# Mutating a nanobody against a bacterial plasmid stabilization protein

The target is a bacterial plasmid stabilization protein: MTANHLSNPAYRVELTRKAAKELKKIQREDRAVFEKIIACLRSLGDDPYMTGVKKLQGEEGYRARVGNYRILYTIDNGAVVVEVFRVGHRREVYRGL

The starting nanobody, numbered sequentially like the target, is: QWQLVESGGGLVQAGGSLRLSCTASGFIDDITGIGWYRQTAGNEREWVAFITVLVGESYADSVKGRFTISRDNAKNTVYLQMNSLKPEDTAVYYCAARDVEGRGGRGSYTYWGQGTPVTVSS

This is the structural model for those sequences.
């Protein structure tokens, strides 16, 4: 009764151009991983604070994990949007942050 | 250079249905998402439904299960099927295309249509 009434609203999920290009590359190269990433992105839309995400160290934003891949995103609670700005392999995705 | 034209708004009784259309002129290759927002008098525009490139549809909680967004790429058109309409759905509905370049919305643009009014009478 009480806990469900305090759940986050649903969030619009947006991709930056860079994240969209990264995701298109994954779609071409590994469809199974792509589908798991899409499922994770939809889950972030339902709850961007879901179990397993972590706040980035030294940067604004969060990361979610899908196998060896990482989704880097920010949350704008005013606009009710999750903005995904990177999607990539854990060894590469943090470069340039 | 981007023009969005909404149509399909009107007056409908509660429980009824409407289908809104949004036709885009211009390339959608640079668009990272397109969708619908609505606005009531004295309030800010609120997100209703959105198709994110590669991710698919998302919906505001207030419309889940009643509204369906879809896309016809051949016609460069996005639709909002609105079923089981309620008086609180009364608003001006805007089509919007999003071009999100940078982190935190830096360099991002929203291309708005002119809006199509929807009135749901009780």
């Amino acid at each position: 009764m009480t806990a469900n009434h305090l759940s986050n609203p649903a969030y619009r999920v947006e991709l930056t151009r860079k994240a969209a290009k990264e995701l298109k590359k994954i779609q071409r190269e590994d469809r199974a991983v792509f589908e798991k990433i899409i499922a994770c992105l939809r889950s972030l839309g339902d709850d961007p604070y879901m179990t397993g995400v972590k706040k980035l160290q030294g940067e604004e934003g969060y990361r979610a994990r899908v196998g060896n891949y990482r989704i880097l995103y920010t949350i704008d609670n005013g606009a009710v949007v999750v903005e995904v700005f990177r999607v990539g392999h854990r060894r590469e995705v943090y470069r340039g942050l | 250079q981007w023009q969005l034209v909404e149509s399909g708004g009107g007056l409908v009784q509660a429980g009824g249905s409407l289908r809104l259309s949004c036709t885009a002129s211009g390339f959608i290759d640079d668009i990272t998402g397109i969708g619908w927002y609505r606005q009531t008098a004295g309030n800010e525009r609120e997100w209703v439904a959105f198709i994110t490139v590669l991710v698919g549809e998302s919906y505001a909680d207030s419309v889940k299960g009643r509204f369906t967004i879809s896309r016809d790429n051949a016609k460069n058109t996005v639709y909002l099927q609105m079923n089981s309409l309620k008086p609180e759905d009364t608003a001006v509905y805007y089509c919007a295309a999003r071009d999100v370049e940078g982190r935190g919305g830096r360099g991002s643009y929203t291309y708005w249509g002119q809006g199509t009014p929807v009135t749901v009478s009780s």

All structures and binding effects described here are predicted by computation, not measured.

## Lysine in place of Tyr109

The first candidate mutates the binder's Tyr109, a CDR3 residue with no lasting target contact. In predicted binding it is superior to the starting design, and it becomes the parent for further mutations. Lys109 also stays off the target, but the binder's Val100 gains contact with target Leu15, and its Arg103 with target Glu60 and Thr74. The benefit is presumably indirect.

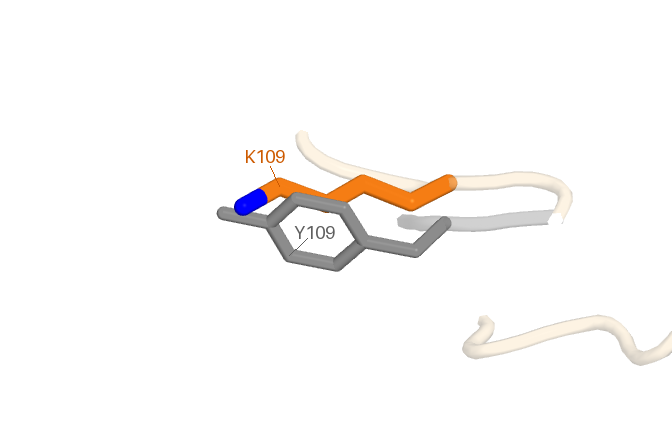
Lysine (orange) in place of Tyr109 (gray), with no target residue (otherwise blue) near enough to draw. Dashes in these pictures mark polar contacts in a single prediction; some don't hold up in repeat predictions, and the text doesn't count them.

## Phenylalanine in place of Leu54

Leu54 in CDR2 rests against the target's helical residues Leu23, Lys24 and Phe34. Phenylalanine probably improves binding, as modelled, and is carried forward. The ring keeps these partners and adds target Ala20, suggesting that it covers this largely nonpolar patch more fully.

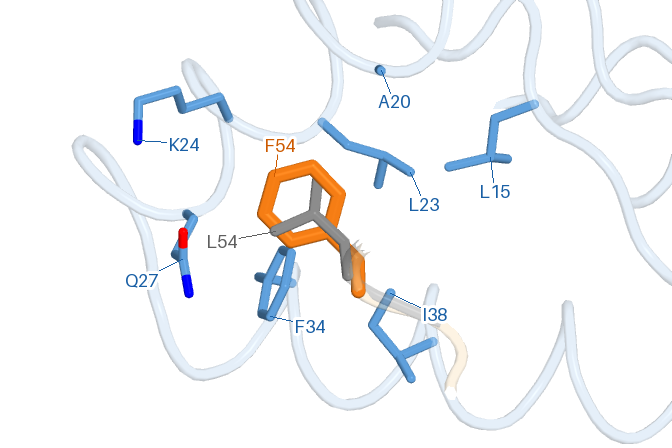
Phenylalanine in place of Leu54, with target Ala20, Leu23, Lys24 and Phe34.

## Methionine in place of Glu101

Glu101 in CDR3 lies against target Arg17 and forms a salt bridge with it. Per the model, methionine probably leaves recognition intact, and the parent stays. Met101 still touches the arginine without pairing charges, so the bridge appears dispensable.

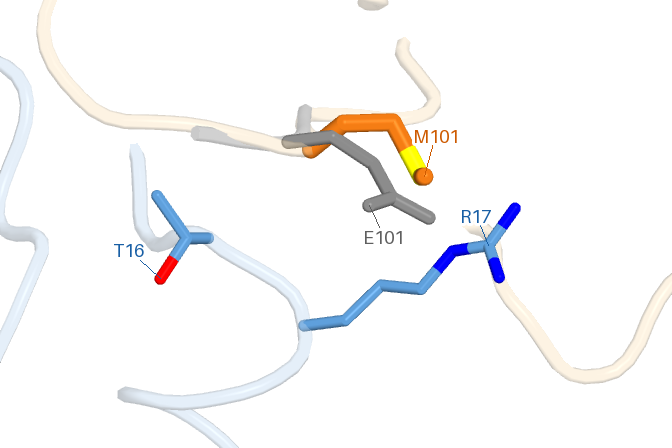
Methionine in place of Glu101, beside target Thr16 and Arg17.

## Glutamine in place of Val55

Val55 in CDR2 touches target Val13, Leu15 and Leu41, and its backbone hydrogen-bonds to target Arg42. Glutamine is expected to weaken binding greatly. The binder shifts, and Gln55 hydrogen-bonds to the target backbone at Tyr11 and Val13. A polar amide probably suits the valine's hydrophobic site poorly.

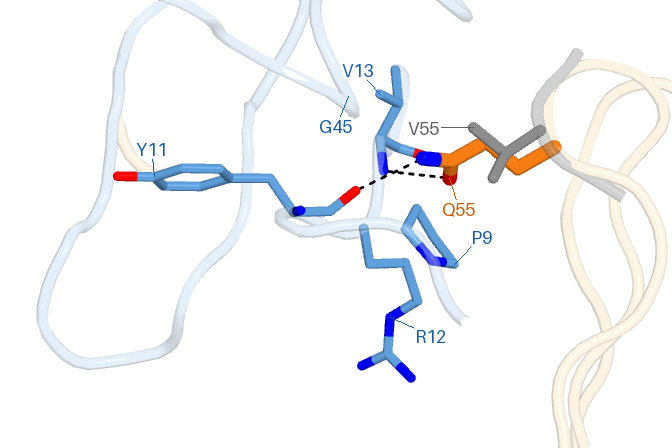
Glutamine in place of Val55, the parent overlaid on the new pose, near target Tyr11, Arg12 and Val13.

## Leucine in place of Val100

Val100 in CDR3 contacts target Glu14, Leu15, Thr16 and Glu83, and bonds backbone to backbone with target Arg17. The prediction for leucine: probably a much worse binder. These contacts survive, but the binder's Trp47 loses target Ala10 and Tyr11, and its Thr52 loses target Leu15. The extra bulk may unsettle the fit elsewhere.

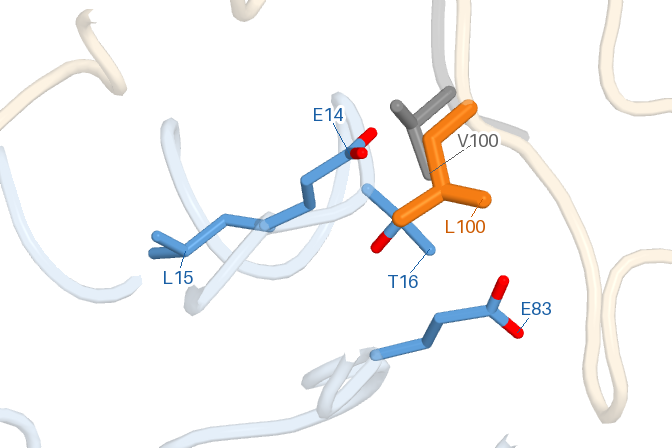
Leucine in place of Val100, with target Glu14, Leu15, Thr16 and Glu83.

## Tryptophan in place of Thr32

Thr32 in CDR1 hydrogen-bonds to the backbone of target Leu15. In computed binding, tryptophan makes the candidate far inferior to the parent. Trp32 finds no stable partner, and the binder's Thr52 loses target Val13 and Glu14. The large ring probably cannot fit where the small hydroxyl meets the strand.

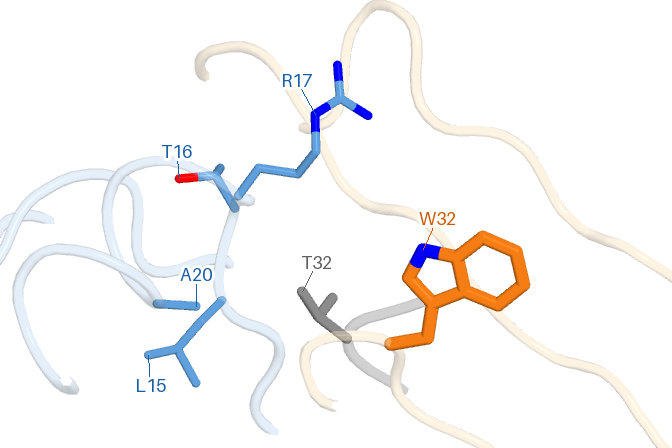
Tryptophan in place of Thr32, near target Leu15 and Arg17.

## Lysine in place of Arg98

Arg98 in CDR3 forms a salt bridge with target Glu14, close to the like charge of target Arg12. Lysine probably impairs modelled binding severely. The bridge persists, but framework Tyr37 loses its hydrogen bond to target Arg12, and binder Trp47 loses contacts. Positive charge alone seems insufficient.

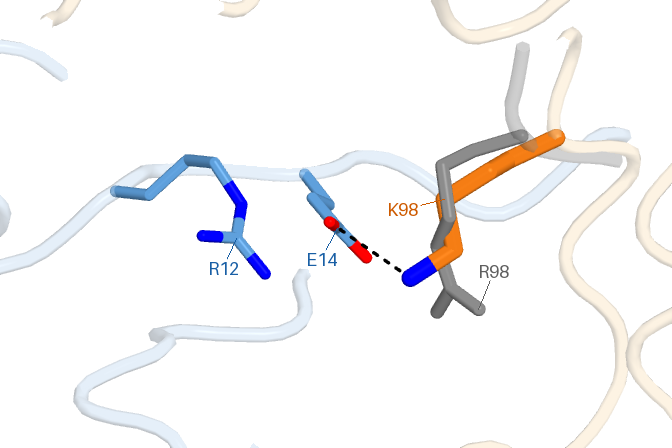
Lysine in place of Arg98, beside target Arg12 and Glu14.

## Leucine in place of Phe50

Phe50 in CDR2 lies against target Arg12 and Glu14. Per the model, leucine probably impairs recognition greatly. It touches both residues, yet the binder's Tyr37 and Trp47 lose contacts. A flat ring may support these long target side chains better than a branched group does.

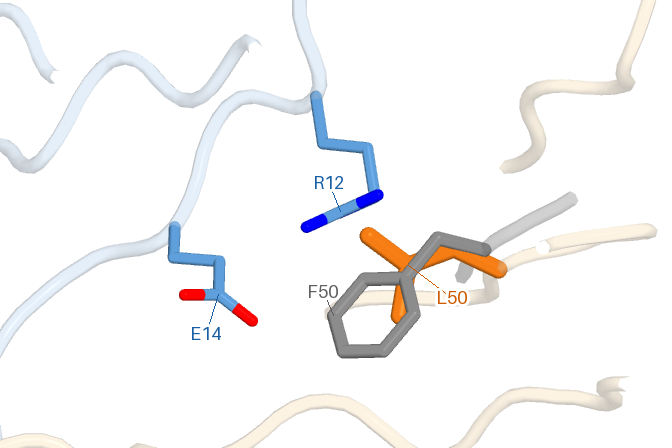
Leucine in place of Phe50, beside target Arg12 and Glu14.

## Glutamine in place of Arg98

This mutation removes the charge with which binder Arg98 pairs with target Glu14. It is expected to weaken binding sharply. Gln98 only grazes the glutamate, and the lost bridge and packing probably both matter.

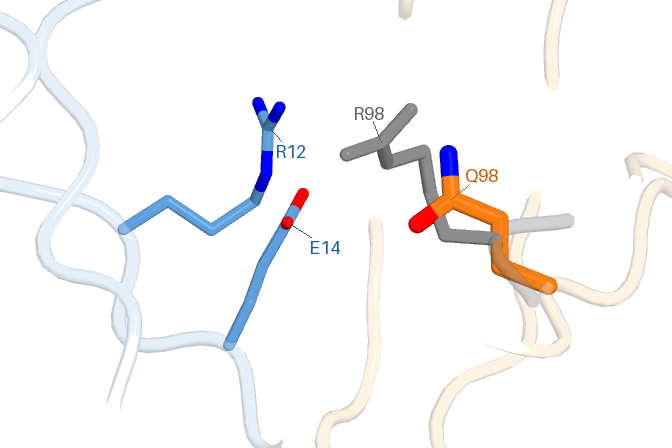
Glutamine in place of Arg98, with target Arg12 and Glu14.

## Tyrosine in place of Thr32

Tyrosine offers a hydroxyl, as does binder Thr32, which bonds to the backbone of target Leu15. The computed verdict: probably a far worse binder. Like tryptophan, it makes no lasting contact and costs binder Thr52 its hold on target Val13 and Glu14, again suggesting a size limit.

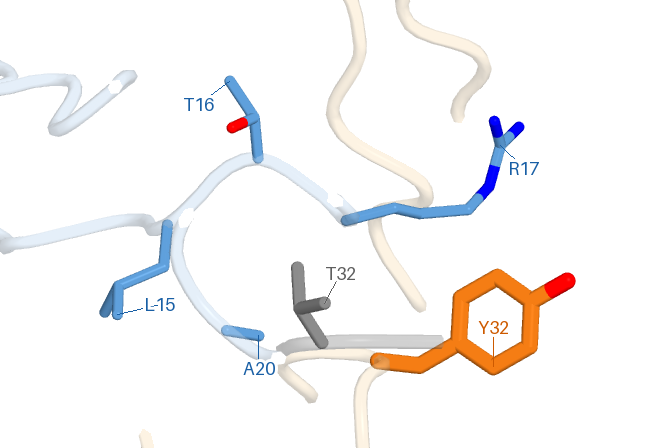
Tyrosine in place of Thr32, near target Leu15 and Arg17.

## Tyrosine in place of Phe50

This candidate adds a hydroxyl to the binder ring that covers target Arg12 and Glu14. Its predicted binding is far inferior to the parent's. The ring keeps both partners, but the binder's Thr32 and Tyr37 lose their hydrogen bonds. Taken with leucine, this suggests a site sensitive to both shape and polarity.

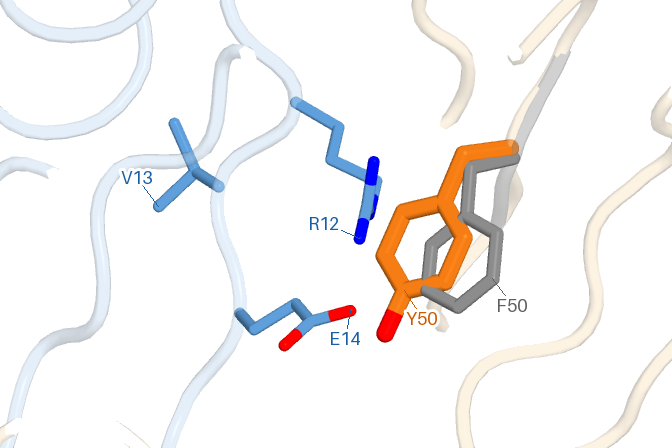
Tyrosine in place of Phe50, with target Arg12, Val13 and Glu14.

## Threonine in place of Val53

Val53 in CDR2 only brushes target Leu15 and Ala20. Threonine probably impairs binding greatly, according to the calculation. Thr53 has no stable contact, and binder Thr52 loses its bond to the backbone of target Val13. The valine's slight contacts hardly explain so large an effect; it may help shape the loop.

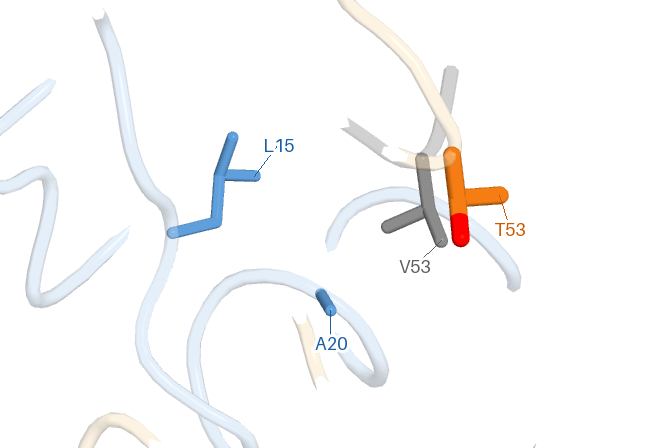
Threonine in place of Val53, near target Leu15 and Ala20.

## Methionine in place of Val55

Methionine lengthens the nonpolar binder side chain that meets target Val13, Leu15 and Leu41. Per the model, recognition probably suffers badly. Met55 loses target Leu15 and the backbone bond to target Arg42, and new CDR1 salt bridges apparently cannot compensate. Together with glutamine, it points to a need for compactness.

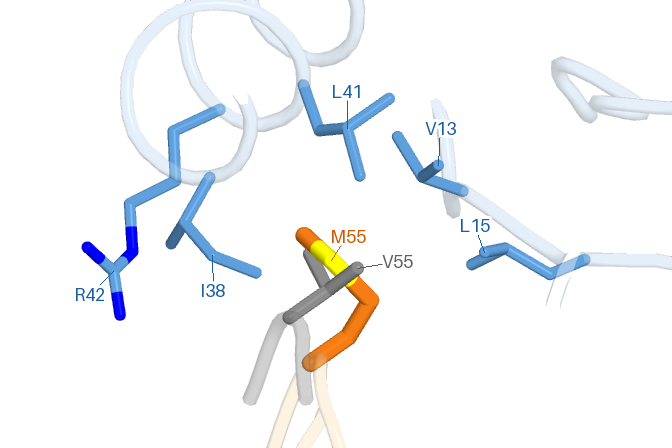
Methionine in place of Val55, among target Val13, Leu15, Leu41 and Arg42.

## Serine in place of Arg98

Serine puts a short polar group where binder Arg98 reaches target Glu14. It is expected to weaken binding greatly. Ser98 scarcely meets the glutamate. All three replacements suggest that arginine's reach and broad charged head matter together.

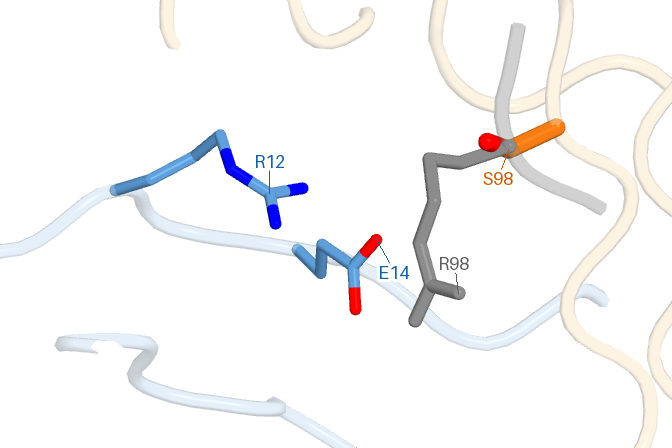
Serine in place of Arg98, near target Arg12 and Glu14.

## Arginine in place of Glu101

This mutation reverses the charge of binder Glu101, a salt-bridge partner of target Arg17. The prediction: probably a worse binder. Arg101 sits near the target arginine without packing against it. Since neutral methionine is tolerated, repulsion is a likelier cause than the missing bridge.

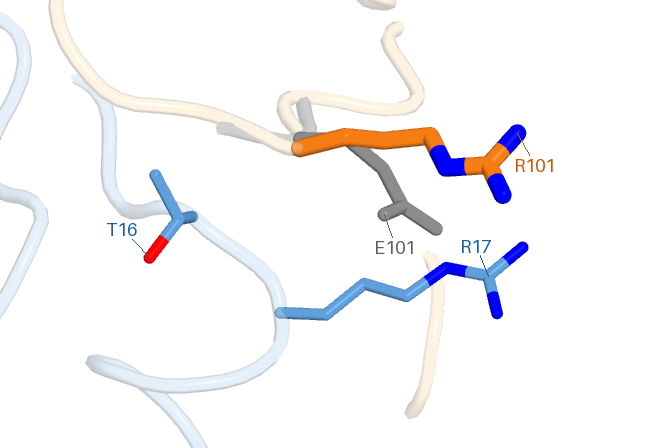
Arginine in place of Glu101, beside target Thr16 and Arg17.

## Aspartate in place of Glu101

Aspartate shortens the binder's acidic side chain that pairs with target Arg17. In modelled binding the candidate is superior, and it becomes the parent. Asp101 leaves the arginine and lies near target Glu83, a like charge. However, binder Arg98 gains a salt bridge to that glutamate, and the backbone of binder Gly102 bonds to it and to target Thr74. The gain probably comes from this rearrangement of CDR3.

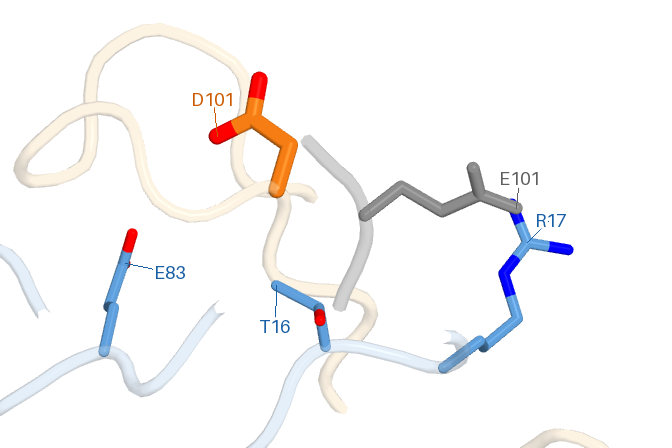
Aspartate in place of Glu101, with target Thr16, Arg17 and Glu83.

## Tyrosine in place of Arg103

In the new parent, Arg103 of CDR3 hydrogen-bonds through its backbone to target Glu83. Tyrosine probably impairs binding, as computed. It engages target Glu59, Glu60 and Phe85, but binder Arg98 loses its bridge to target Glu83. The ring may draw the loop out of its new arrangement.

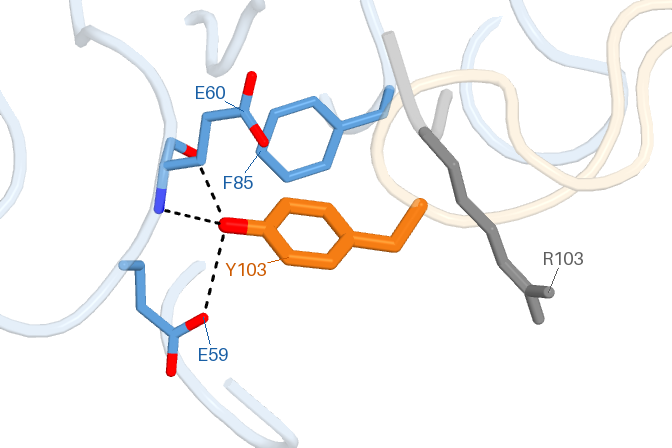
Tyrosine in place of Arg103, the parent overlaid on the new pose, with target Glu59, Glu60 and Phe85.

## Tyrosine in place of Gly105

Gly105 in CDR3 also makes a backbone hydrogen bond to target Glu83. Per the model, tyrosine probably impairs recognition. It keeps the bond and adds contacts with target Asp76, Ala79 and Val81. Yet binder Asp101 returns to target Arg17 and binder Arg98 loses target Glu83, suggesting that the loop partly reverts.

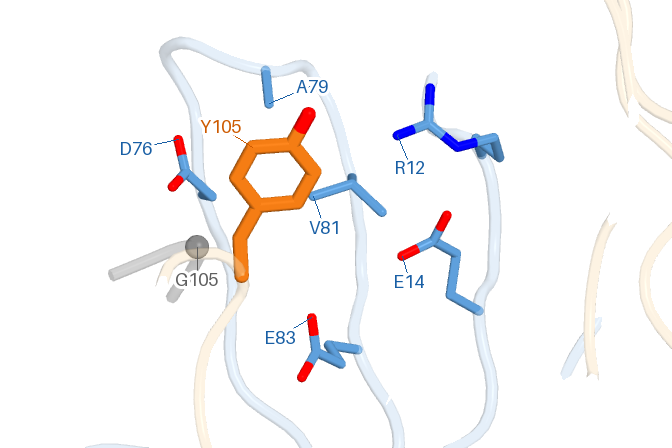
Tyrosine in place of Gly105, with target Asp76, Ala79, Val81 and Glu83.

## Glutamine in place of Gly56

Gly56 in CDR2 makes only glancing contact with target Arg42. Glutamine is expected to weaken binding severely. It reaches target Val13, Ile38 and Leu41, but the binder shifts and its Thr52 loses target Val13 and Glu14. There is probably no room for this side chain in the parent's pose.

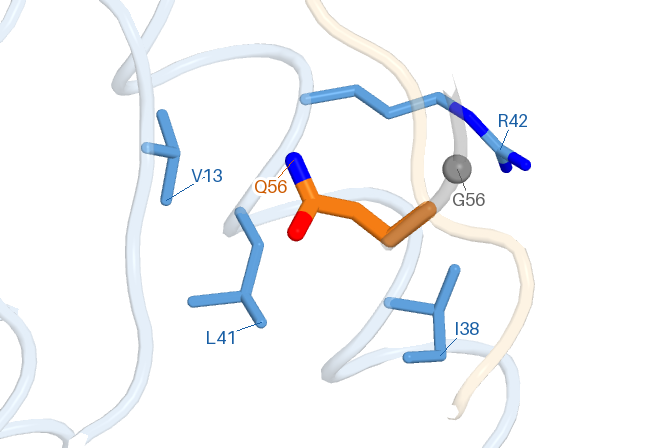
Glutamine in place of Gly56, with target Val13, Ile38, Leu41 and Arg42.

## What the target wants from a binder

The best design carries Phe54, Asp101 and Lys109. Its interface is modelled with confidence, and its predicted binding is far better than the starting nanobody's: QWQLVESGGGLVQAGGSLRLSCTASGFIDDITGIGWYRQTAGNEREWVAFITVFVGESYADSVKGRFTISRDNAKNTVYLQMNSLKPEDTAVYYCAARDVDGRGGRGSKTYWGQGTPVTVSS

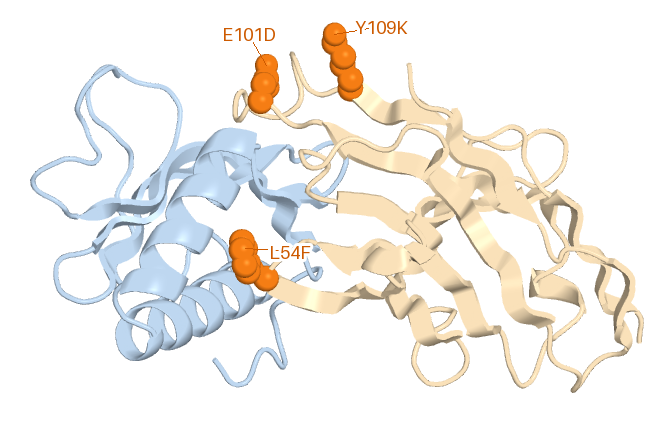
The final complex, with the target pale blue, the binder pale orange and the mutated side chains as orange spheres.

The predictions favor a binder that holds the target strand from Arg12 to Leu15. The binder's small Thr32 and Thr52 bond to its backbone, while Phe50 and Arg98 meet its side chains, supported by framework Tyr37 and Trp47. Toward the target's helices, they favor an aromatic ring at binder position 54, compact valines at 53 and 55, and glycine at 56.

In CDR3, the favored combination is Val100, Asp101, Arg103 and Gly105, with the loop backbone bonding to target Thr74 and Glu83. Lysine at binder position 109 appears to help indirectly. The predictions argue against added bulk at binder positions 32, 55, 56 and 100, replacement of Phe50 or Arg98, positive charge at 101, and tyrosine at 103 or 105, where new contacts come at the expense of existing ones.